Nanobody design against a Chloroflexota ester cyclase

The target is an ester cyclase from a Chloroflexota bacterium: MPRMTLMTLERNRTSILRFFRDVIGAGNLDLLDEIAVEDYEDHVALSGQGRGREGLKLRVAKIRAAFQPRHELHDVIVDADRVAVHWTLSGVHSAEFLGLTPTRKRVEFDGVDIYTMRDGRMAAHWNVVDMWAFYRQVGGPIHK

The starting nanobody, numbered sequentially along the chain: EVQLVESGGGLVQAGGSLRLSCVASGITISNYNMAWYRQPPGNERDWVATIFSKIAVYADSVKGRFTVSRDNAKNTLYLQMNSLEPEDTATYYCWDANNDIWGQGTLVTVSS

Folding the sequences together gives this model.
Amino acid sequence: MPRMTLMTLERNRTSILRFFRDVIGAGNLDLLDEIAVEDYEDHVALSGQGRGREGLKLRVAKIRAAFQPRHELHDVIVDADRVAVHWTLSGVHSAEFLGLTPTRKRVEFDGVDIYTMRDGRMAAHWNVVDMWAFYRQVGGPIHK
Amino acid sequence: EVQLVESGGGLVQAGGSLRLSCVASGITISNYNMAWYRQPPGNERDWVATIFSKIAVYADSVKGRFTVSRDNAKNTLYLQMNSLEPEDTATYYCWDANNDIWGQGTLVTVSS
Repeated sequence: MPRMTLMTLERNRTSILRFFRDVIGAGNLDLLDEIAVEDYEDHVALSGQGRGREGLKLRVAKIRAAFQPRHELHDVIVDADRVAVHWTLSGVHSAEFLGLTPTRKRVEFDGVDIYTMRDGRMAAHWNVVDMWAFYRQVGGPIHK
Repeated sequence: EVQLVESGGGLVQAGGSLRLSCVASGITISNYNMAWYRQPPGNERDWVATIFSKIAVYADSVKGRFTVSRDNAKNTLYLQMNSLEPEDTATYYCWDANNDIWGQGTLVTVSS
């Protein structure tokens, strides 16, 4: 691989690892100013999340309030313009999320996130999350 | 050892205000999900609000009337309750989601 391509892959990987560890895991939302583009596009935005990088900050805050999550990263697949992550989230259901009042139950569920990368920064996002595992563990019906 | 101690409850007339405190020891509350719950007489505990960092999420029944805040220097969580109604009568508890620790509660009675 060309030397510039290897540097691009390393930059993309580092940004995503910092996102999961420092932003989601530790709550350092201001780090998104370094690792996400201002016009960030979320194809799976939460209700009321809003647009862009500021919307991503609110999304992370909502997920942290709901679960105080810990992610175990199983696979991190890096390409020049994309990163895919297979993870397990563990946490405690501690705030309203997707219409469900918090159950205080421990939860553990998997997902795959795919990020489009631009100049080493997160530019767009899509995911699939095992929401059936979540709902089964907390015992609640789905609203919306 | 993690301990949570609530205070500030009492008797108040409808339309009044109270501020509850939850003093924590054994943890630094600024980095944990902390919550307020309430238990009306003869009922189960109901979720009131959860705070993470500076962001709070509220139950619909208290939204706009109750505000959660904290004082990092005192390691204390607050619940400001305004426009109190008789239906707000309950024992109020703070909860540490990370350690699954409850305080002993503080009684709030709202009279007509």

All structures and binding effects here are computed predictions, not experimental measurements.

1. What happens to binding with T50→N in the nanobody's CDR2? Prediction: It likely goes down. T50 hydrogen-bonds to the backbone of target S94 and rests against S94 and A95, in a loop. Asparagine is also polar, but its different reach may spoil that fit. This candidate has no reliable pose, and the starting design remains the incumbent.

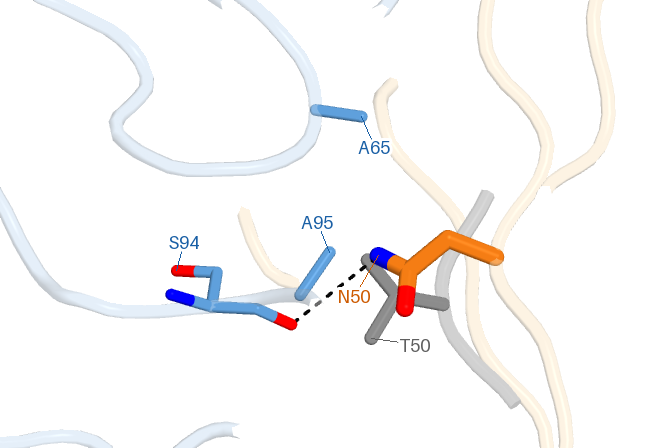
T50→N near target A65, S94 and A95, with the old side chain gray, the new one orange and target residues blue. Throughout, dashed lines are the polar contacts of just the one model drawn; the text goes by what most predictions agree on, which may be fewer bonds.

2. Does T50→R strengthen or weaken the complex? Prediction: It weakens it greatly. No convincing arrangement emerges. A long, charged arginine probably cannot fit where threonine sits snugly against the target's loop, and T50 stays.

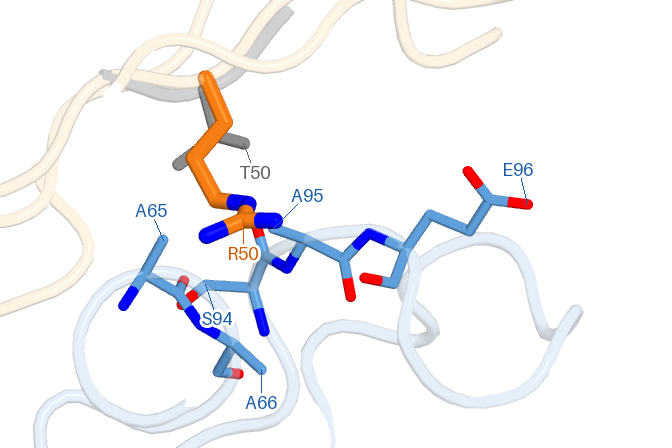
T50→R laid onto the incumbent's pose, near target A65, A66, S94, A95 and E96.

3. How does N33→L, in CDR1, change binding? Prediction: It erodes binding severely. N33 hydrogen-bonds to target S94 and the backbone of R64 and A65, while its own backbone bonds to Q68. Leucine is similar in size but has no polar side-chain atoms, which may explain why its pose is uncertain. N33 stays.

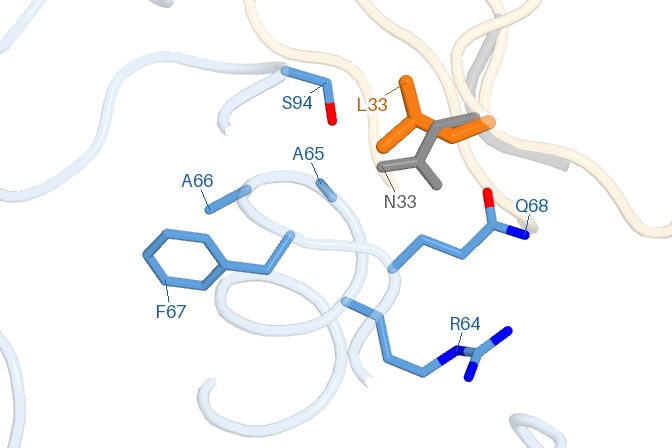
N33→L laid onto the incumbent's pose, near target R64, A65, Q68 and S94.

4. Does the CDR2 candidate I55→S bind more strongly? Prediction: No, it appears to bind far more weakly. I55 leans on A61 in a target helix. Small, polar serine presumably gives up that hydrophobic contact, although no dependable pose confirms this. The replacement is dropped.

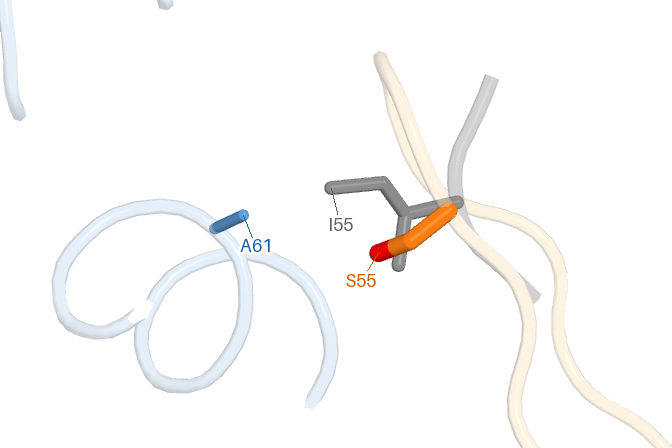
I55→S laid onto the incumbent's pose, near target A61.

5. What happens to binding with F52→L, also in CDR2? Prediction: It likely falls sharply. F52 lies against A61, R64 and A65 of the target helix. Leucine may cover too little of that surface in this design, and its placement is unresolved. The incumbent stands.

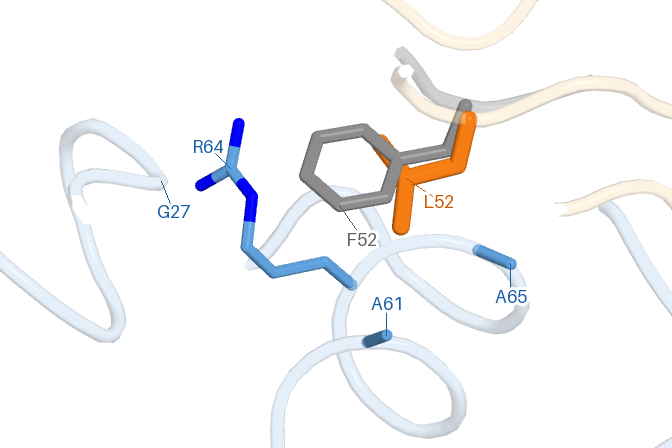
F52→L laid onto the incumbent's pose, near target G27, A61, R64 and A65.

6. Does S53→D, in CDR2, strengthen or weaken the complex? Prediction: It strengthens it. Neither serine nor aspartate touches the target steadily, and binder N33 stops packing against target Q68, so the contacts do not explain the gain. This candidate becomes the incumbent.

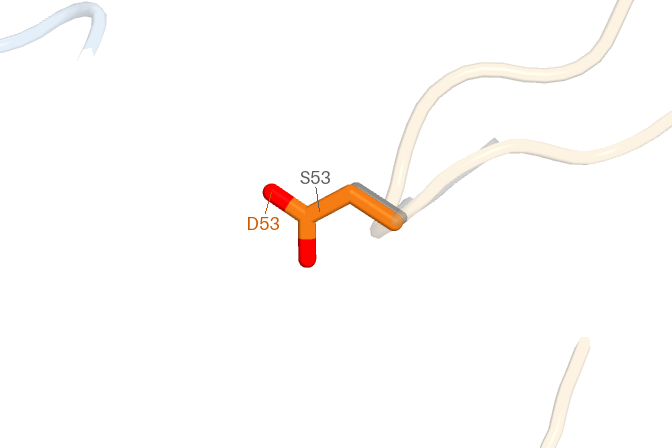
S53→D, with no target residue close enough to be drawn.

7. How does T50→V change binding? Prediction: It erodes binding badly. Valine has nearly threonine's shape, with a methyl in place of the hydroxyl. No trustworthy pose is found, but so close a comparison suggests that the hydrogen bond to the target's S94 backbone matters. T50 stays.

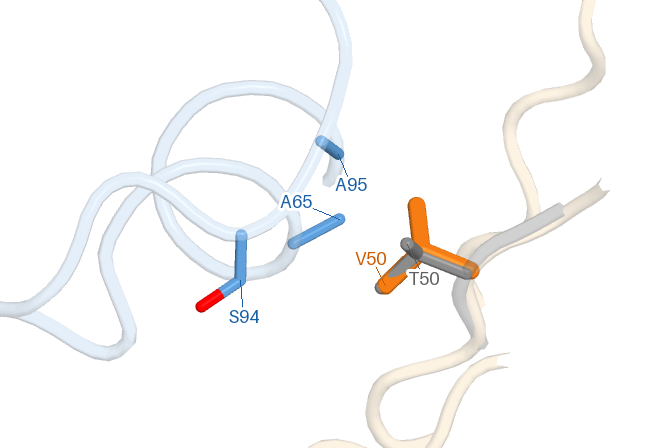
T50→V laid onto the incumbent's pose, near target A65, S94 and A95.

8. Does the CDR3 candidate W95→M bind more strongly? Prediction: No, it appears much weaker. Tryptophan spans target S94 and R104, whereas methionine reaches only R104. Binder N98 gains a hydrogen bond to target Q68, but binder N33 and Y37 lose theirs to Q68 and R104, respectively. The broad ring may help seat these neighbours, and it stays.

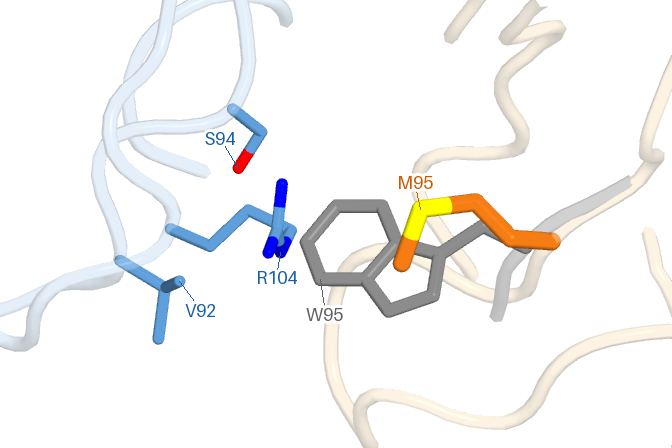
W95→M near target V92, S94 and R104.

9. What happens to binding with I55→F? Prediction: It likely rises substantially. Isoleucine touches only target A61, while phenylalanine covers L58, A61, K62 and A65, plausibly burying more of the helix's nonpolar surface. Binder N33 also regains contacts with target Q68 and S94, though binder Y37 loses its hydrogen bond to R104. The new incumbent carries D53 and F55.

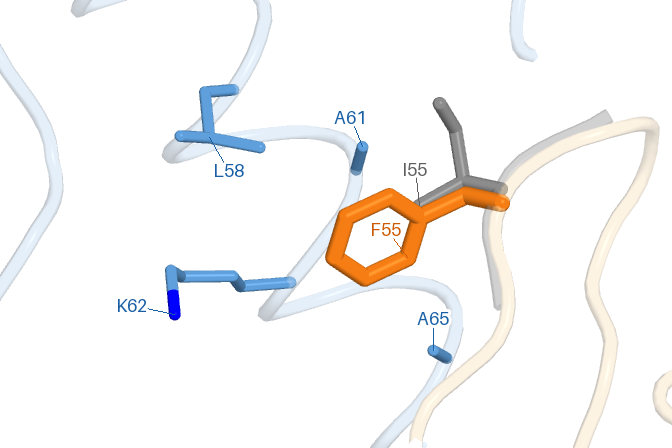
I55→F near target L58, A61, K62 and A65.

10. Does F52→L strengthen or weaken the complex now? Prediction: It strengthens it. Position 52 keeps its contact with target R64 and trades A65 for Q68, and binder D53 forms a salt bridge with R64. Binder N33 gains packing on S94 but loses packing on A65 and Q68, along with its bond to the R64 backbone.

Why the contrast with candidate 5? Perhaps F55 now covers the helix while the smaller leucine lets D53 reach R64, though these comparisons cannot separate the two effects. L52 joins the incumbent.

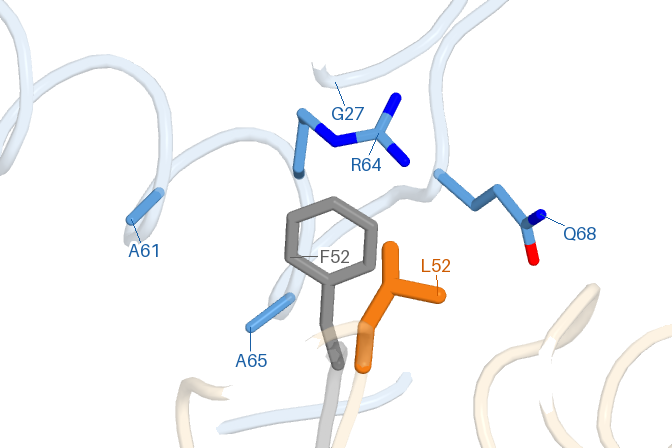
F52→L near target G27, A61, R64, A65 and Q68.

11. How does N33→Y change binding? Prediction: It erodes binding heavily. In the incumbent, N33 hydrogen-bonds to the target's A65 backbone and nestles against S94. Tyrosine can also hydrogen-bond, but its ring is probably too bulky here, and the pose is left in doubt. N33 stays.

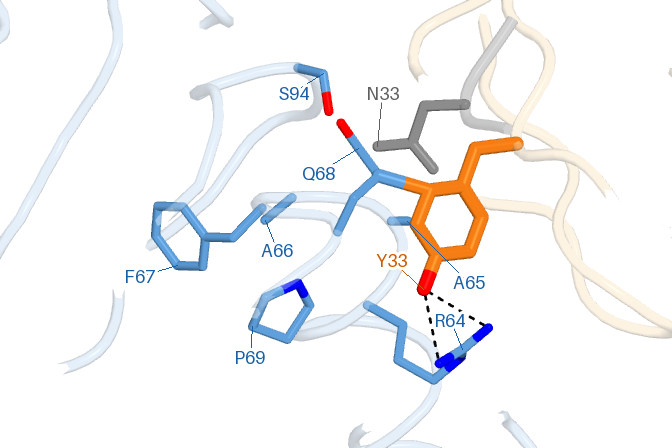
N33→Y near target R64, A65, Q68 and S94.

12. Does the F55→V candidate bind more strongly? Prediction: No, it appears to bind more weakly. Valine retains target A61 but loses L58, K62 and A65. Taken with serine and isoleucine, this suggests that the position rewards a broad hydrophobic side chain. F55 stays.

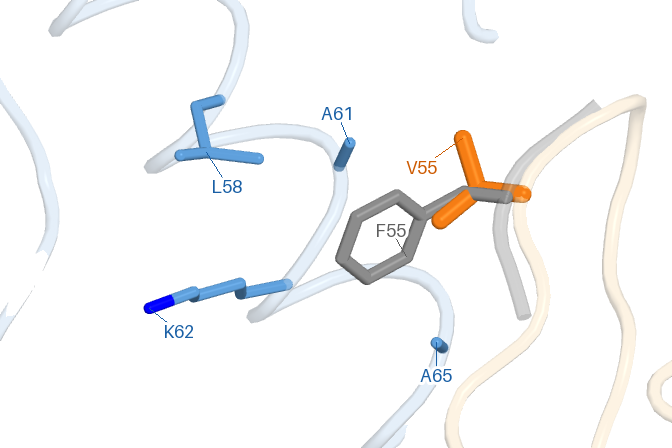
F55→V near target L58, A61, K62 and A65.

13. What happens to binding with T50→I? Prediction: It likely drops steeply. The nanobody adopts a different pose, with I50 against target V112 and V128 instead of S94 and A95. Like valine, isoleucine lacks the hydroxyl that seems to anchor the original arrangement. The incumbent is unchanged.

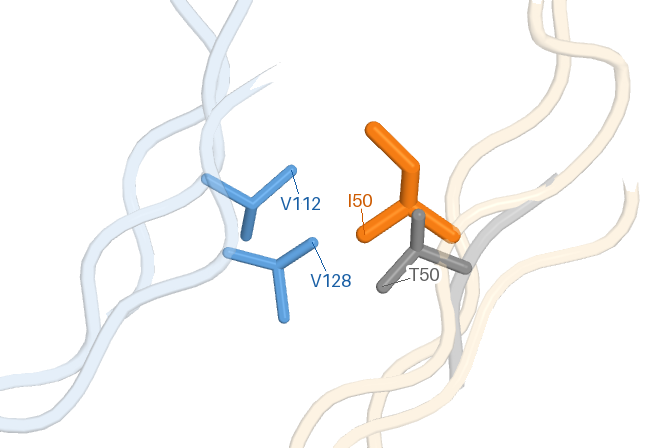
T50→I near target V112 and V128, with the earlier binder laid onto the new pose.

14. Does N33→R strengthen or weaken the complex? Prediction: It weakens it considerably. Arginine makes more hydrogen bonds than asparagine, reaching target S94 and the backbone of A65, A66, F67 and V92, and binder N98 gains one to Q68. However, the backbones of binder residues 31 and 33 lose their bonds to Q68, and binder W95 leaves target V92. Those losses and the cost of burying a charge may outweigh the gains. N33 stays.

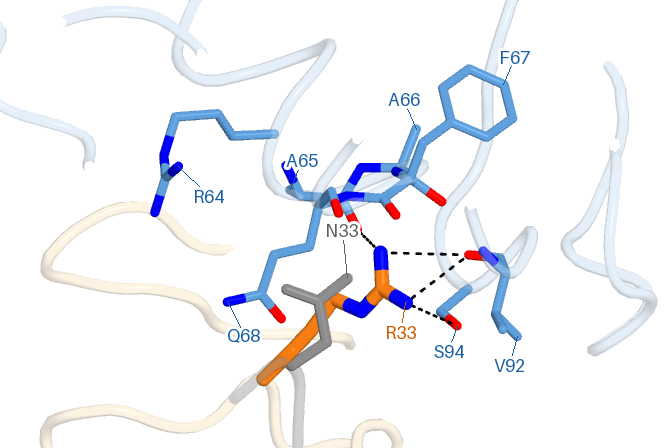
N33→R near target A65, A66, F67, Q68, V92 and S94.

15. How does D53→K change binding? Prediction: It erodes binding drastically. The salt bridge to target R64 disappears and lysine settles against target L29, possibly repelled by the arginine. The pose shifts, and despite new contacts from binder Y37, T50 and L52, CDR1 loses its hydrogen bonds to target A65 and Q68. D53 stays.

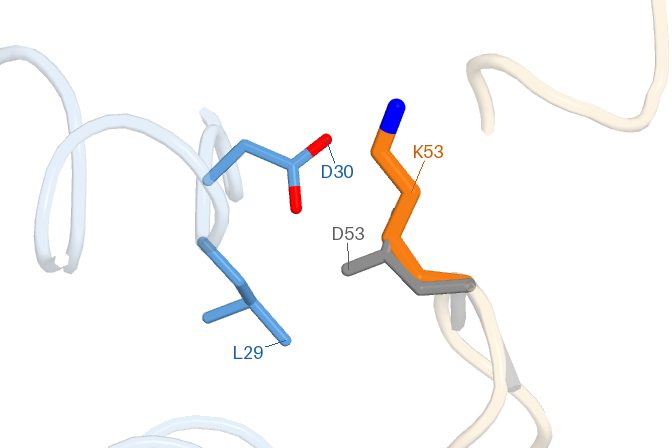
D53→K near target L29 and D30, with the earlier binder laid onto the new pose.

16. Does the L52→M candidate bind more strongly? Prediction: No, it appears comparable. Methionine keeps target R64 and Q68 and adds A65, while binder N33 recovers its bond to the R64 backbone. These additions bring no clear benefit, so either hydrophobic side chain seems to serve. L52 stays.

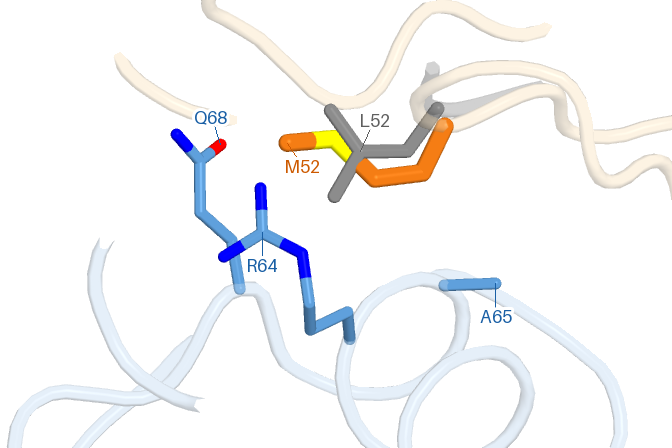
L52→M near target R64, A65 and Q68.

The best design overall is candidate 10, carrying F52→L + S53→D + I55→F. It is predicted to bind far better than the start, with a confidently modelled interface: EVQLVESGGGLVQAGGSLRLSCVASGITISNYNMAWYRQPPGNERDWVATILDKFAVYADSVKGRFTVSRDNAKNTLYLQMNSLEPEDTATYYCWDANNDIWGQGTLVTVSS

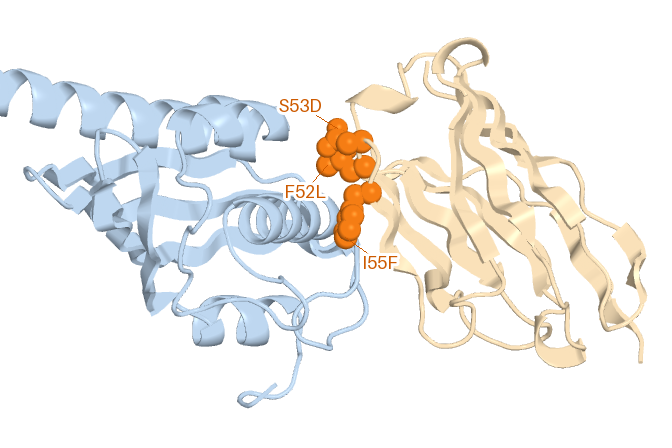
The final complex, with the target pale blue, the binder pale orange and the side chains that differ from the start as orange spheres.

What, then, does this target want? Along its helix, the predictions favor a broad aromatic side chain at binder position 55, covering L58, A61, K62 and A65. With F55 and D53 in place, they favor leucine or methionine at 52, which leaves the aspartate at 53 of the leucine design paired with target R64.

Around target S94, they favor compact polar residues: binder T50 for the S94 backbone and N33 for the A65 backbone, with the main chain of N31 and N33 holding Q68. Binder W95 supplies a wide ring against target V92, S94 and R104. The remaining contacts are never varied, so their preferences are unknown: binder W47 on target A95, E96, T101 and P102, V57 on A95, and Y37 and W102 on R104.

The predictions argue against a positive charge at 53, small side chains at 55, giving up the ring at 95, and every replacement tried at 33 and 50, even one that adds hydrogen bonds.